# Side-chain preferences at an antibody interface with a sulfur carrier protein

An arginine on one of the target's helices lies between the two chains of the starting antibody Fv, touching a heavy-chain tryptophan and isoleucine and pairing with a light-chain aspartate. The target is the molybdopterin synthase sulfur carrier subunit from Marichromatium. All structures and binding effects described here are computed rather than measured.

Target sequence: MIHVRYFASLRERIGHDEEHIELPAGVDTLGALVTHLSARGAPWREALAATPRLMMARNQTLARAETEISDGDEIGLFPPVTGG

Starting design: VH: QVQLVQSGAEVKKPGASVKVSCKASGYSIYGSTISWVRQAPGQGIEWMGWIIEFLNATNYAQKVQGRVTMTTDRSTSTAYMDLRSLRSDDTAVYYCARTSYEDDGDDGELTSMDVWGQGTTVTVSS VL: DVVMTQSPLSLPVTLGQPASISCRSSQSLLDPNGKNWLNWFQQRPGQSPRRLIYKASNRDSGVPDRFSGSGSGTDFTLKISRVEAEDVGFYYCMQELQDPPTFGGGTKVEIK

The two are predicted to dock like this:
């Protein structure tokens, strides 16, 4: 399983702050994870689509859509930080 | 004003492919969801899939999984739906529709399928 | 998949009289924030669909106030307080809480 956390306006739009996910086969990158979450339904799909500069972190390190993920990873999804 | 303008009617034989275009004007398709649905003659509305360009994310209806590809071209603000291995029961009017982002200053509200294209009739016959 | 059941399938109405269309889902359309992800669409003869109501009860800009949506969870209603000639056509509900988005079978409104 992986642990996913949502921050800032993304958390507010989704209505959740975190969850644990058992990933289907073939969901092995951050980009594939985002596609999987978007395929849940309009609440998730539209919340992610409204974050056009979506930021991602794997195990507290900024990461990209191509970054591989595996069991035990902690993933952060959030909008860009202002001022930073 | 926001508009979605689709390509013209197509007549195809079974086994062929069709590619329907959906050009956005008055807004950029970057950062939006484009959904595709179809409506067979005298029937209800069937969802086919959606695409979000900047996420490189798609989801397709199980019935057309493996035969459909949805893409976008950001430079022309155009979405495409390519349906392959056509069968007579693919005869329908195909629509694209967008999700709008309503910016109210703090947190926008997303509303699905608020703008629709005019439809593209695809006829598949021997 | 979430099954959407509309009734009636055909609704002949007299001009100026009210009309009511029912939509039932096979499971609740409430999200954790208490929003119902249920939309209503109108399709006039020969035209593409037009959204009337989003999230069960919110009327789109430019939609006449004779249209209203109500309901929560699994039971939803679209009402037209006084039917006008331009209201002829098909009406569809659609859920989008869960992919795949699914539509009701439609209700044909016609003037008798």
């Amino acid at each position: 399983m992986i642990h996913v956390r949502y921050f800032a306006s993304l958390r507010e739009r989704i209505g959740h702050d975190e969850e644990h996910i058992e990933l289907p086969a073939g969901v092995d990158t951050l980009g594939a994870l985002v596609t999987h979450l978007s395929a849940r339904g309009a609440p998730w799909r539209e919340a992610l689509a409204a974050t056009p500069r979506l930021m991602m972190a794997r195990n507290q390190t900024l990461a990209r859509a191509e970054t591989e993920i595996s069991d035990g990873d902690e993933i952060g999804l959030f909008p860009p930080v202002t001022g930073g | 004003q926001v508009q979605l303008v689709q390509s013209g009617a197509e007549v195809k034989k079974p086994g062929a492919s069709v590619k329907v275009s959906c050009k956005a004007s008055g807004y950029s398709i970057y950062g939006s969801t484009i959904s595709w649905v179809r409506q067979a003659p005298g029937q209800g509305i069937e969802w086919m899939g959606w695409i979000i360009e900047f996420l490189n994310a798609t989801n397709y209806a199980q019935k057309v999984q493996g035969r459909v590809t949805m893409t976008t071209d950001r430079s022309t603000s155009t979405a495409y739906m390519d349906l392959r291995s056509l069968r007579s029961d693919d005869t329908a009017v195909y629509y694209c529709a967008r999700t709008s982002y309503e910016d109210d200053g703090d947190d926008g509200e997303l509303t699905s399928m608020d703008v629709w294209g005019q439809g593209t009739t695809v006829t598949v016959s021997s | 998949d979430v099954v959407m059941t509309q009734s009636p399938l055909s609704l002949p109405v007299t001009l100026g009289q009210p009309a009511s269309i029912s939509c039932r889902s096979s499971q609740s359309l409430l999200d954790p924030n208490g929003k119902n992800w249920l939309n209503w669409f109108q399709q006039r003869p020969g035209q593409s669909p037009r959204r009337l109501i989003y999230k069960a009860s919110n009327r789109d800009s430019g939609v006449p106030d004779r249209f209203s949506g109500s309901g929560s969870g699994t039971d939803f209603t679209l009402k037209i307080s006084r039917v006008e000639a331009e209201d002829v056509g098909f009406y569809y509900c659609m859920q989008e809480l869960q992919d795949p988005p699914t539509f009701g079978g439609g209700t044909k409104v016609e003037i008798k």

Numbering is sequential along each chain and follows no antibody convention. The arginine is target R45. Around it, heavy-chain CDR-H2 covers residues from target V34 to P52, and CDR-H3 reaches target R13, E46 and A50. The light chain meets target H16 and the turn from A39 to P43. Each design is made from, and compared with, the current lead, initially the starting design.

1. Heavy-chain T99Y + light-chain D99G appears strongly detrimental to predicted binding. In the current lead, the threonine hydrogen-bonds to target E46, while the aspartate forms a salt bridge with target R45 and a backbone hydrogen bond with R40. The variant cannot be placed reliably on the target. Tyrosine may crowd the interface and glycine may loosen CDR-L3, but their effects cannot be separated.

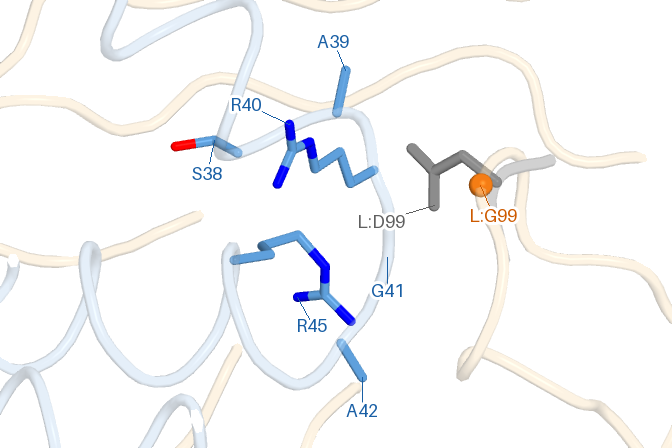
Light-chain D99G beside target S38 to A42 and R45, with the old side chain in gray, the new residue in orange and the target in blue. Each close-up shows one of several predicted models, with close polar atoms joined by dashes; the discussion ignores those that don't recur across predictions.

2. Introduced into the binder, light-chain L97M gives a predicted affinity that is conserved. Leucine only grazes target R40 to P43, whereas methionine rests against P43. Light-chain P32 also reaches target G15, and light-chain N33 bonds to the backbone of target E12 and R13. These additions bring no evident advantage, and the edit is not kept.

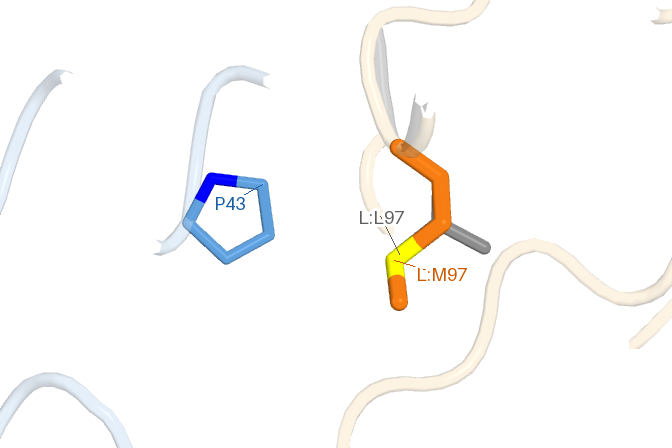
Light-chain L97M beside target P43.

3. Heavy-chain Y30D + N59R — predicted call: much worse. The tyrosine originally lies against target P52 and the asparagine against target A39; with both replaced, no dependable complex emerges. Either losing a ring against proline or placing a long cation beside alanine could be responsible.

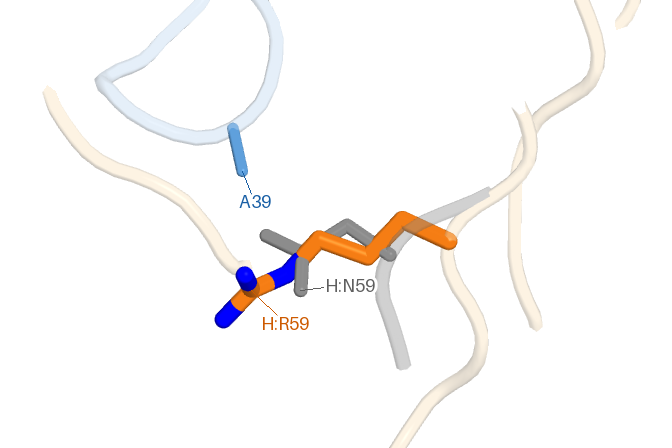
Heavy-chain N59R beside target A39.

4. The short version for heavy-chain T33V: likely better binding. Threonine sits at the fringe of target R45, E46 and A49, while valine settles against R45. Exchanging a hydroxyl for a methyl preserves the branched shape and plausibly suits the arginine's aliphatic stem. Elsewhere, light-chain E96 gains a salt bridge to target R45, and the heavy-chain T111 backbone bonds to target E46. This design becomes the current lead.

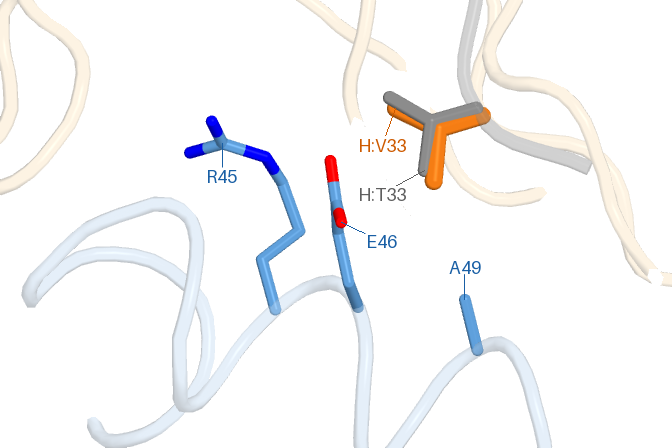
Heavy-chain T33V with target R45, E46 and A49.

5. Heavy-chain I52V appears severely detrimental to modelled binding. Isoleucine fits against target R45 and A49, and the valine variant has no well-defined binding mode. Since valine is only one carbon smaller, the result suggests that this space needs the full reach of isoleucine.

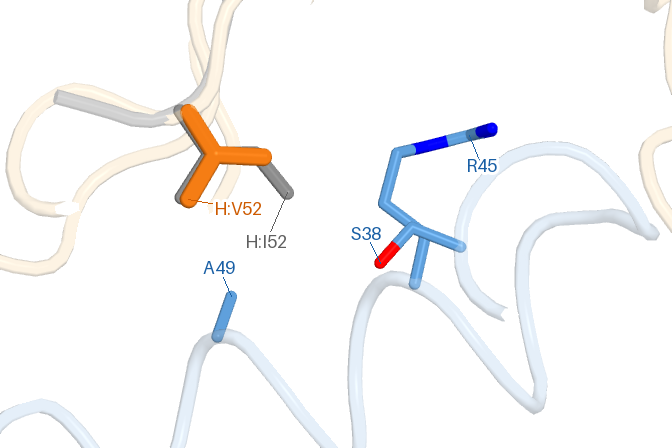
Heavy-chain I52V with target S38, R45 and A49.

6. Introduced into the binder, heavy-chain N59P gives a computed affinity that is badly compromised. Asparagine touches target A39, but the proline variant yields no trustworthy arrangement. Proline removes a backbone NH and restricts the chain, so it may distort the strand flanking CDR-H2 as well as forfeiting whatever asparagine contributes.

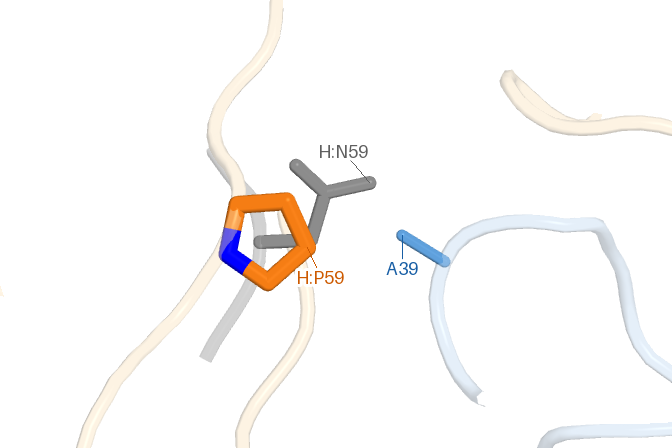
Heavy-chain N59P beside target A39.

7. Light-chain L97I — predicted call: no real difference. In the current lead the leucine rests on target P43, and isoleucine does likewise. CDR-L1 gains contacts with target R13, G15 and H16, while heavy-chain T111 loses its backbone bond to target E46. The proline seems indifferent to how its neighbour branches, and leucine stays.

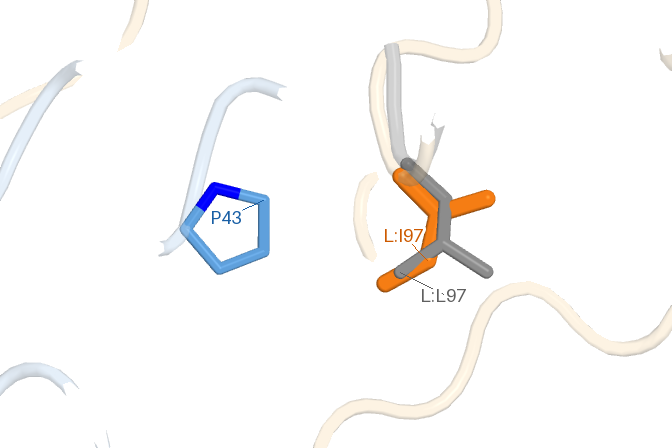
Light-chain L97I beside target P43.

8. The short version for heavy-chain L55G + light-chain D99H: likely much worse binding. The leucine covers target V34 and L48, and the aspartate lies along target A39 to G41 while pairing with R45. The new complex is too uncertain to read. Glycine strips away a hydrophobic side chain and histidine removes a negative charge, and either might account for the loss.

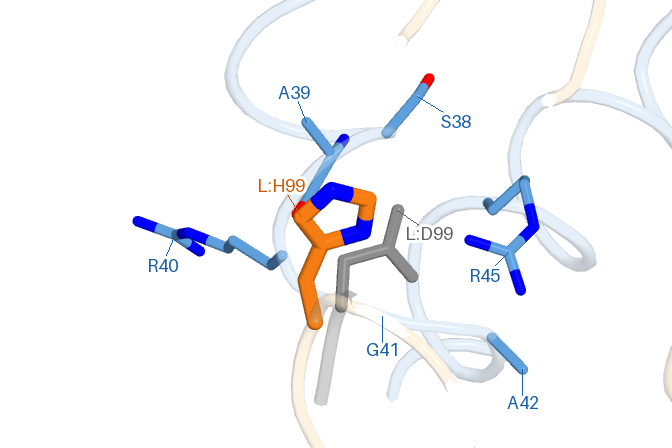
Light-chain D99H laid onto the earlier design's pose, with target S38 to A42 and R45.

9. Heavy-chain F54K appears beneficial to predicted binding. Phenylalanine lies over target A49, T51 and P52; lysine instead hydrogen-bonds to the backbone of A49 and T51. A target helix ends here, and its exposed carbonyls probably suit a positively charged donor. Light-chain N33 also gains a bond to the target R13 backbone. Although heavy-chain Y30 leaves target P52 and light-chain E96 loses its salt bridge, the design becomes the current lead.

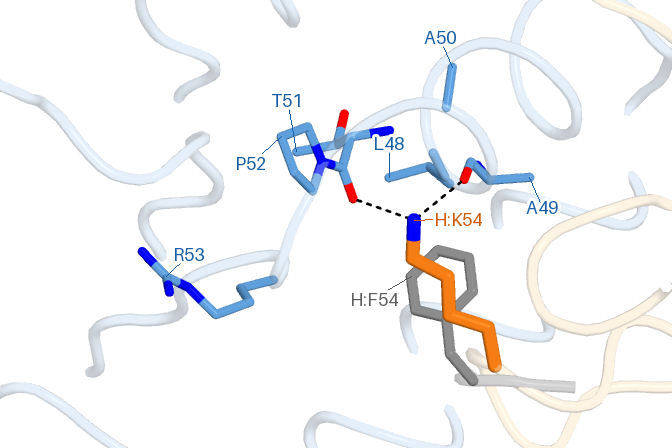
Heavy-chain F54K with target L48 to R53.

10. Introduced together, light-chain P32S + E96D give a predicted affinity that is improved. Serine keeps proline's contacts with target G15 and H16 and adds a hydrogen bond to the I14 backbone. Aspartate keeps the backbone bond to target A42, but trades glutamate's proximity to the like-charged target E46 for a salt bridge with R45. Heavy-chain Y101 also gains a hydrogen bond to target E46. Either edit could supply the benefit, and both pass into the current lead.

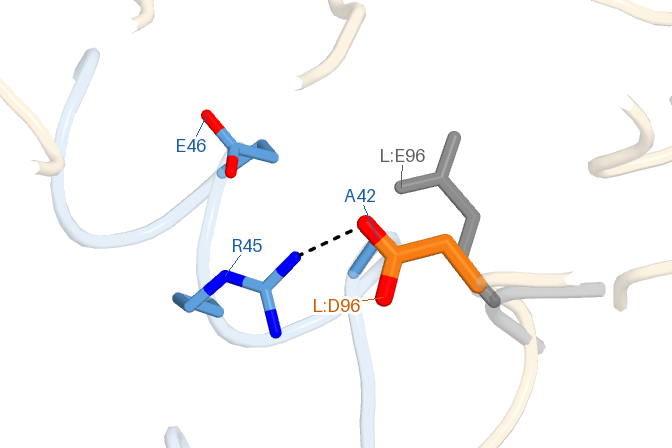
Light-chain E96D with target A42, R45 and E46.

11. Light-chain D99E — predicted call: no appreciable difference. Glutamate retains the backbone bond to target R40 and the contact with A39, but gives up the R45 salt bridge and the close fit against R40 and G41. That bridge thus seems dispensable here, perhaps because light-chain D96 now pairs with the same arginine. Aspartate is retained.

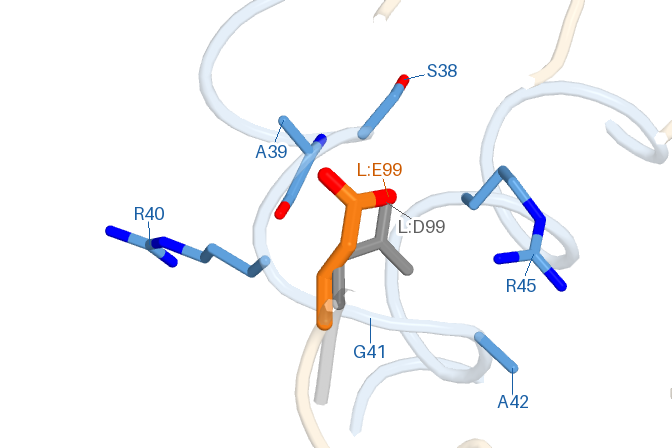
Light-chain D99E with target S38 to A42 and R45.

12. The short version for heavy-chain G105F: likely no change in predicted binding. Glycine only brushes target R13 and P52, and phenylalanine finds no lasting partner, although heavy-chain T99 gains a hydrogen bond to target E46. The ring probably lies outside the interface, and the edit is not carried forward.

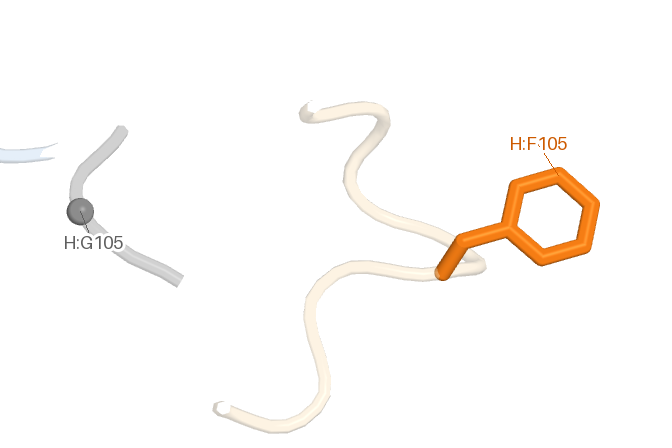
Heavy-chain G105F, with the old binder laid onto the new pose and no target residue near enough to draw.

13. Heavy-chain K54N appears strongly detrimental to computed binding. Lysine's hydrogen bonds to the backbone of target A49 and T51 disappear, and asparagine scarcely reaches either residue. Heavy-chain Y101 also loses its hold on target E46 and A49. The short, neutral amide apparently supplies neither lysine's reach and charge nor the broad surface of the earlier phenylalanine.

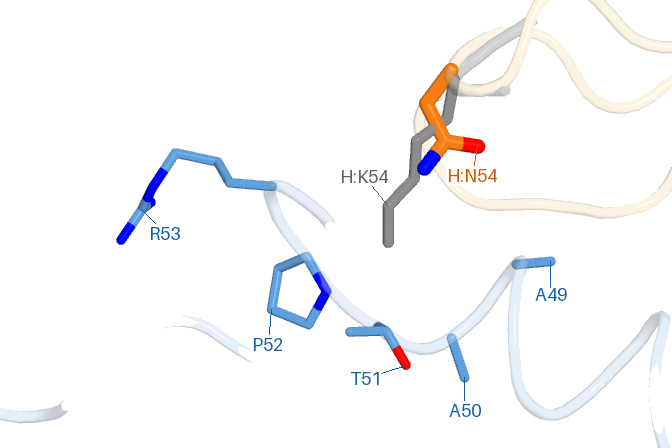
Heavy-chain K54N with target A49 to R53.

14. Introduced into the binder, heavy-chain T111N gives an expected affinity that is severely compromised. Both residues make only marginal contact with target E46, so their direct contacts do not explain the result. However, heavy-chain V33 and Y101 both disengage from that glutamate, while heavy-chain T99 moves against it. The threonine may therefore act indirectly, by supporting the shape of CDR-H3.

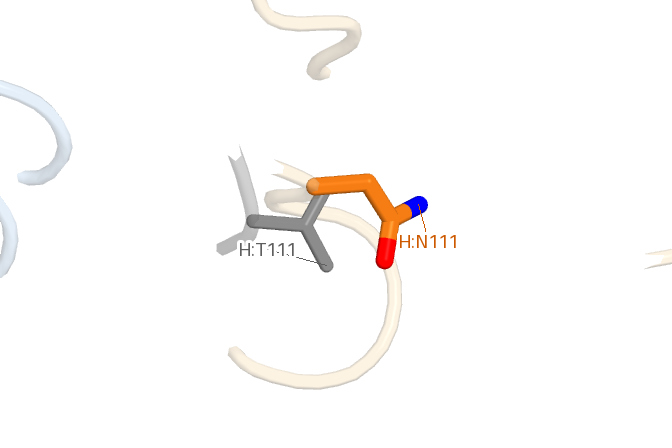
Heavy-chain T111N, with no target residue near enough to draw.

15. Heavy-chain N56H + N59V — predicted call: much worse. Local contacts hardly change, since histidine stays at the margin of target T35 and valine touches target A39 as asparagine does. Further away, light-chain D96 loses its salt bridge to target R45 and light-chain D31 leaves target P43, while heavy-chain K54 and T99 gain contacts. A shift in how the Fv sits is possible, but cannot be assigned to either edit.

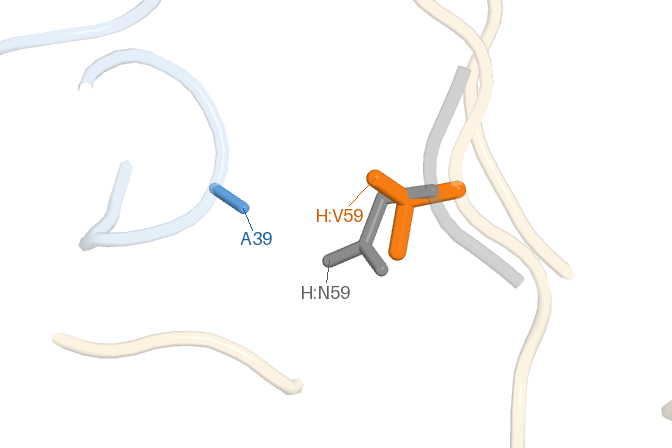
Heavy-chain N59V beside target A39.

16. The short version for heavy-chain G105Y: likely no change in modelled binding. Glycine's glancing approach to target R13 and P52 gives way to a tyrosine with no persistent target contact. The agreement with phenylalanine suggests that this position accepts a ring without using it. The current lead keeps glycine.

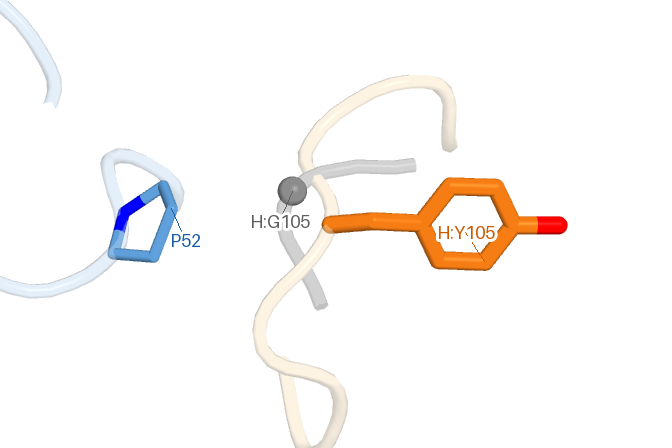
Heavy-chain G105Y with target P52.

17. Light-chain L97F appears inconsequential for predicted binding. Phenylalanine takes over leucine's contact with target P43, while light-chain D31 loses its own. As with methionine and isoleucine, a different nonpolar side chain seems to serve this proline about equally well, and leucine remains.

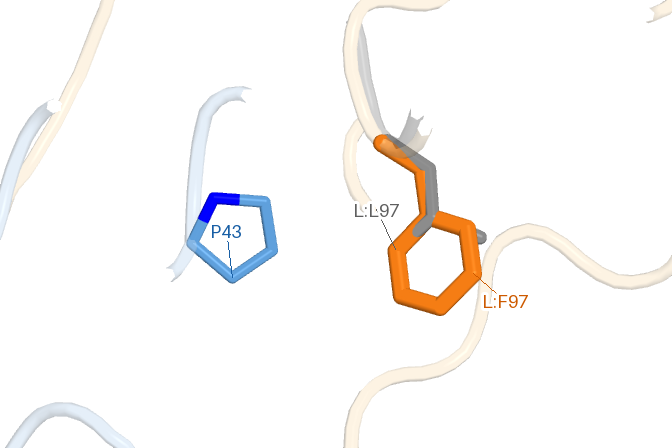
Light-chain L97F beside target P43.

18. Introduced into the binder, heavy-chain W50E gives a predicted affinity that is greatly compromised. Tryptophan spans target S38, A39 and R45, whereas the glutamate variant finds no convincing placement. Although a carboxylate could in principle pair with the arginine, it probably cannot replace the broad indole surface, which may also brace the neighbouring binder loops.

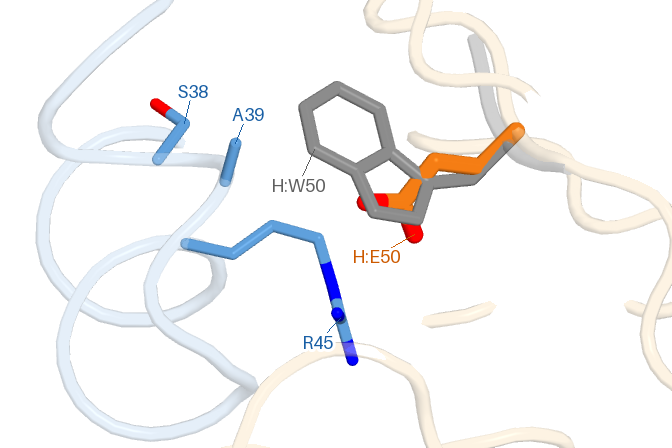
Heavy-chain W50E laid onto the earlier design's pose, with target S38, A39 and R45.

The best design overall is design 10, which carries heavy-chain T33V + F54K and light-chain P32S + E96D. Its interface is modelled with confidence, and it is predicted to bind far better than the starting design.

Final design: VH: QVQLVQSGAEVKKPGASVKVSCKASGYSIYGSVISWVRQAPGQGIEWMGWIIEKLNATNYAQKVQGRVTMTTDRSTSTAYMDLRSLRSDDTAVYYCARTSYEDDGDDGELTSMDVWGQGTTVTVSS VL: DVVMTQSPLSLPVTLGQPASISCRSSQSLLDSNGKNWLNWFQQRPGQSPRRLIYKASNRDSGVPDRFSGSGSGTDFTLKISRVEAEDVGFYYCMQDLQDPPTFGGGTKVEIK

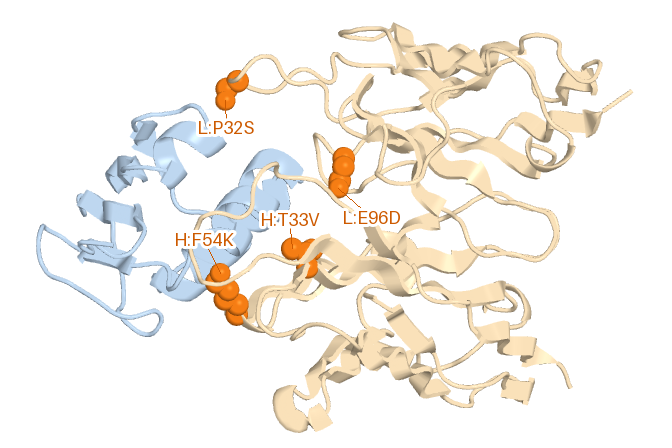
The whole final complex, with the target in pale blue, the binder in pale orange and the side chains that differ from the start as orange spheres.

The predictions favor a binder that surrounds target R45 with close-fitting nonpolar surface and offers it a negative charge. Heavy-chain V33, W50 and I52 provide the surface, and each is supported by a single edit. Light-chain D96 and D99 provide the charge and bind the backbone of target A42 and R40, although the D99 salt bridge seems expendable when D96 is present. At the helix end around target A49 and T51, the preference is for a long, positive hydrogen-bond donor, as in heavy-chain K54. Light-chain S32, a small donor to the target I14 backbone, is favored in combination with light-chain D96. Target E46 is held by heavy-chain Y101, whose hydrogen bond seems to depend on the surrounding residues, including heavy-chain T111.

The predictions disfavor shortening heavy-chain I52, making heavy-chain W50 acidic, placing asparagine at heavy-chain 54 or 111, and placing proline at heavy-chain 59. Other replacements at heavy-chain 59, those at heavy-chain 30, 55, 56 and 99, and glycine or histidine at light-chain 99 fare poorly in pairs, so they warrant caution without being individually implicated. Exchanging nonpolar residues at light-chain 97 or adding a ring at heavy-chain 105 is expected to change little.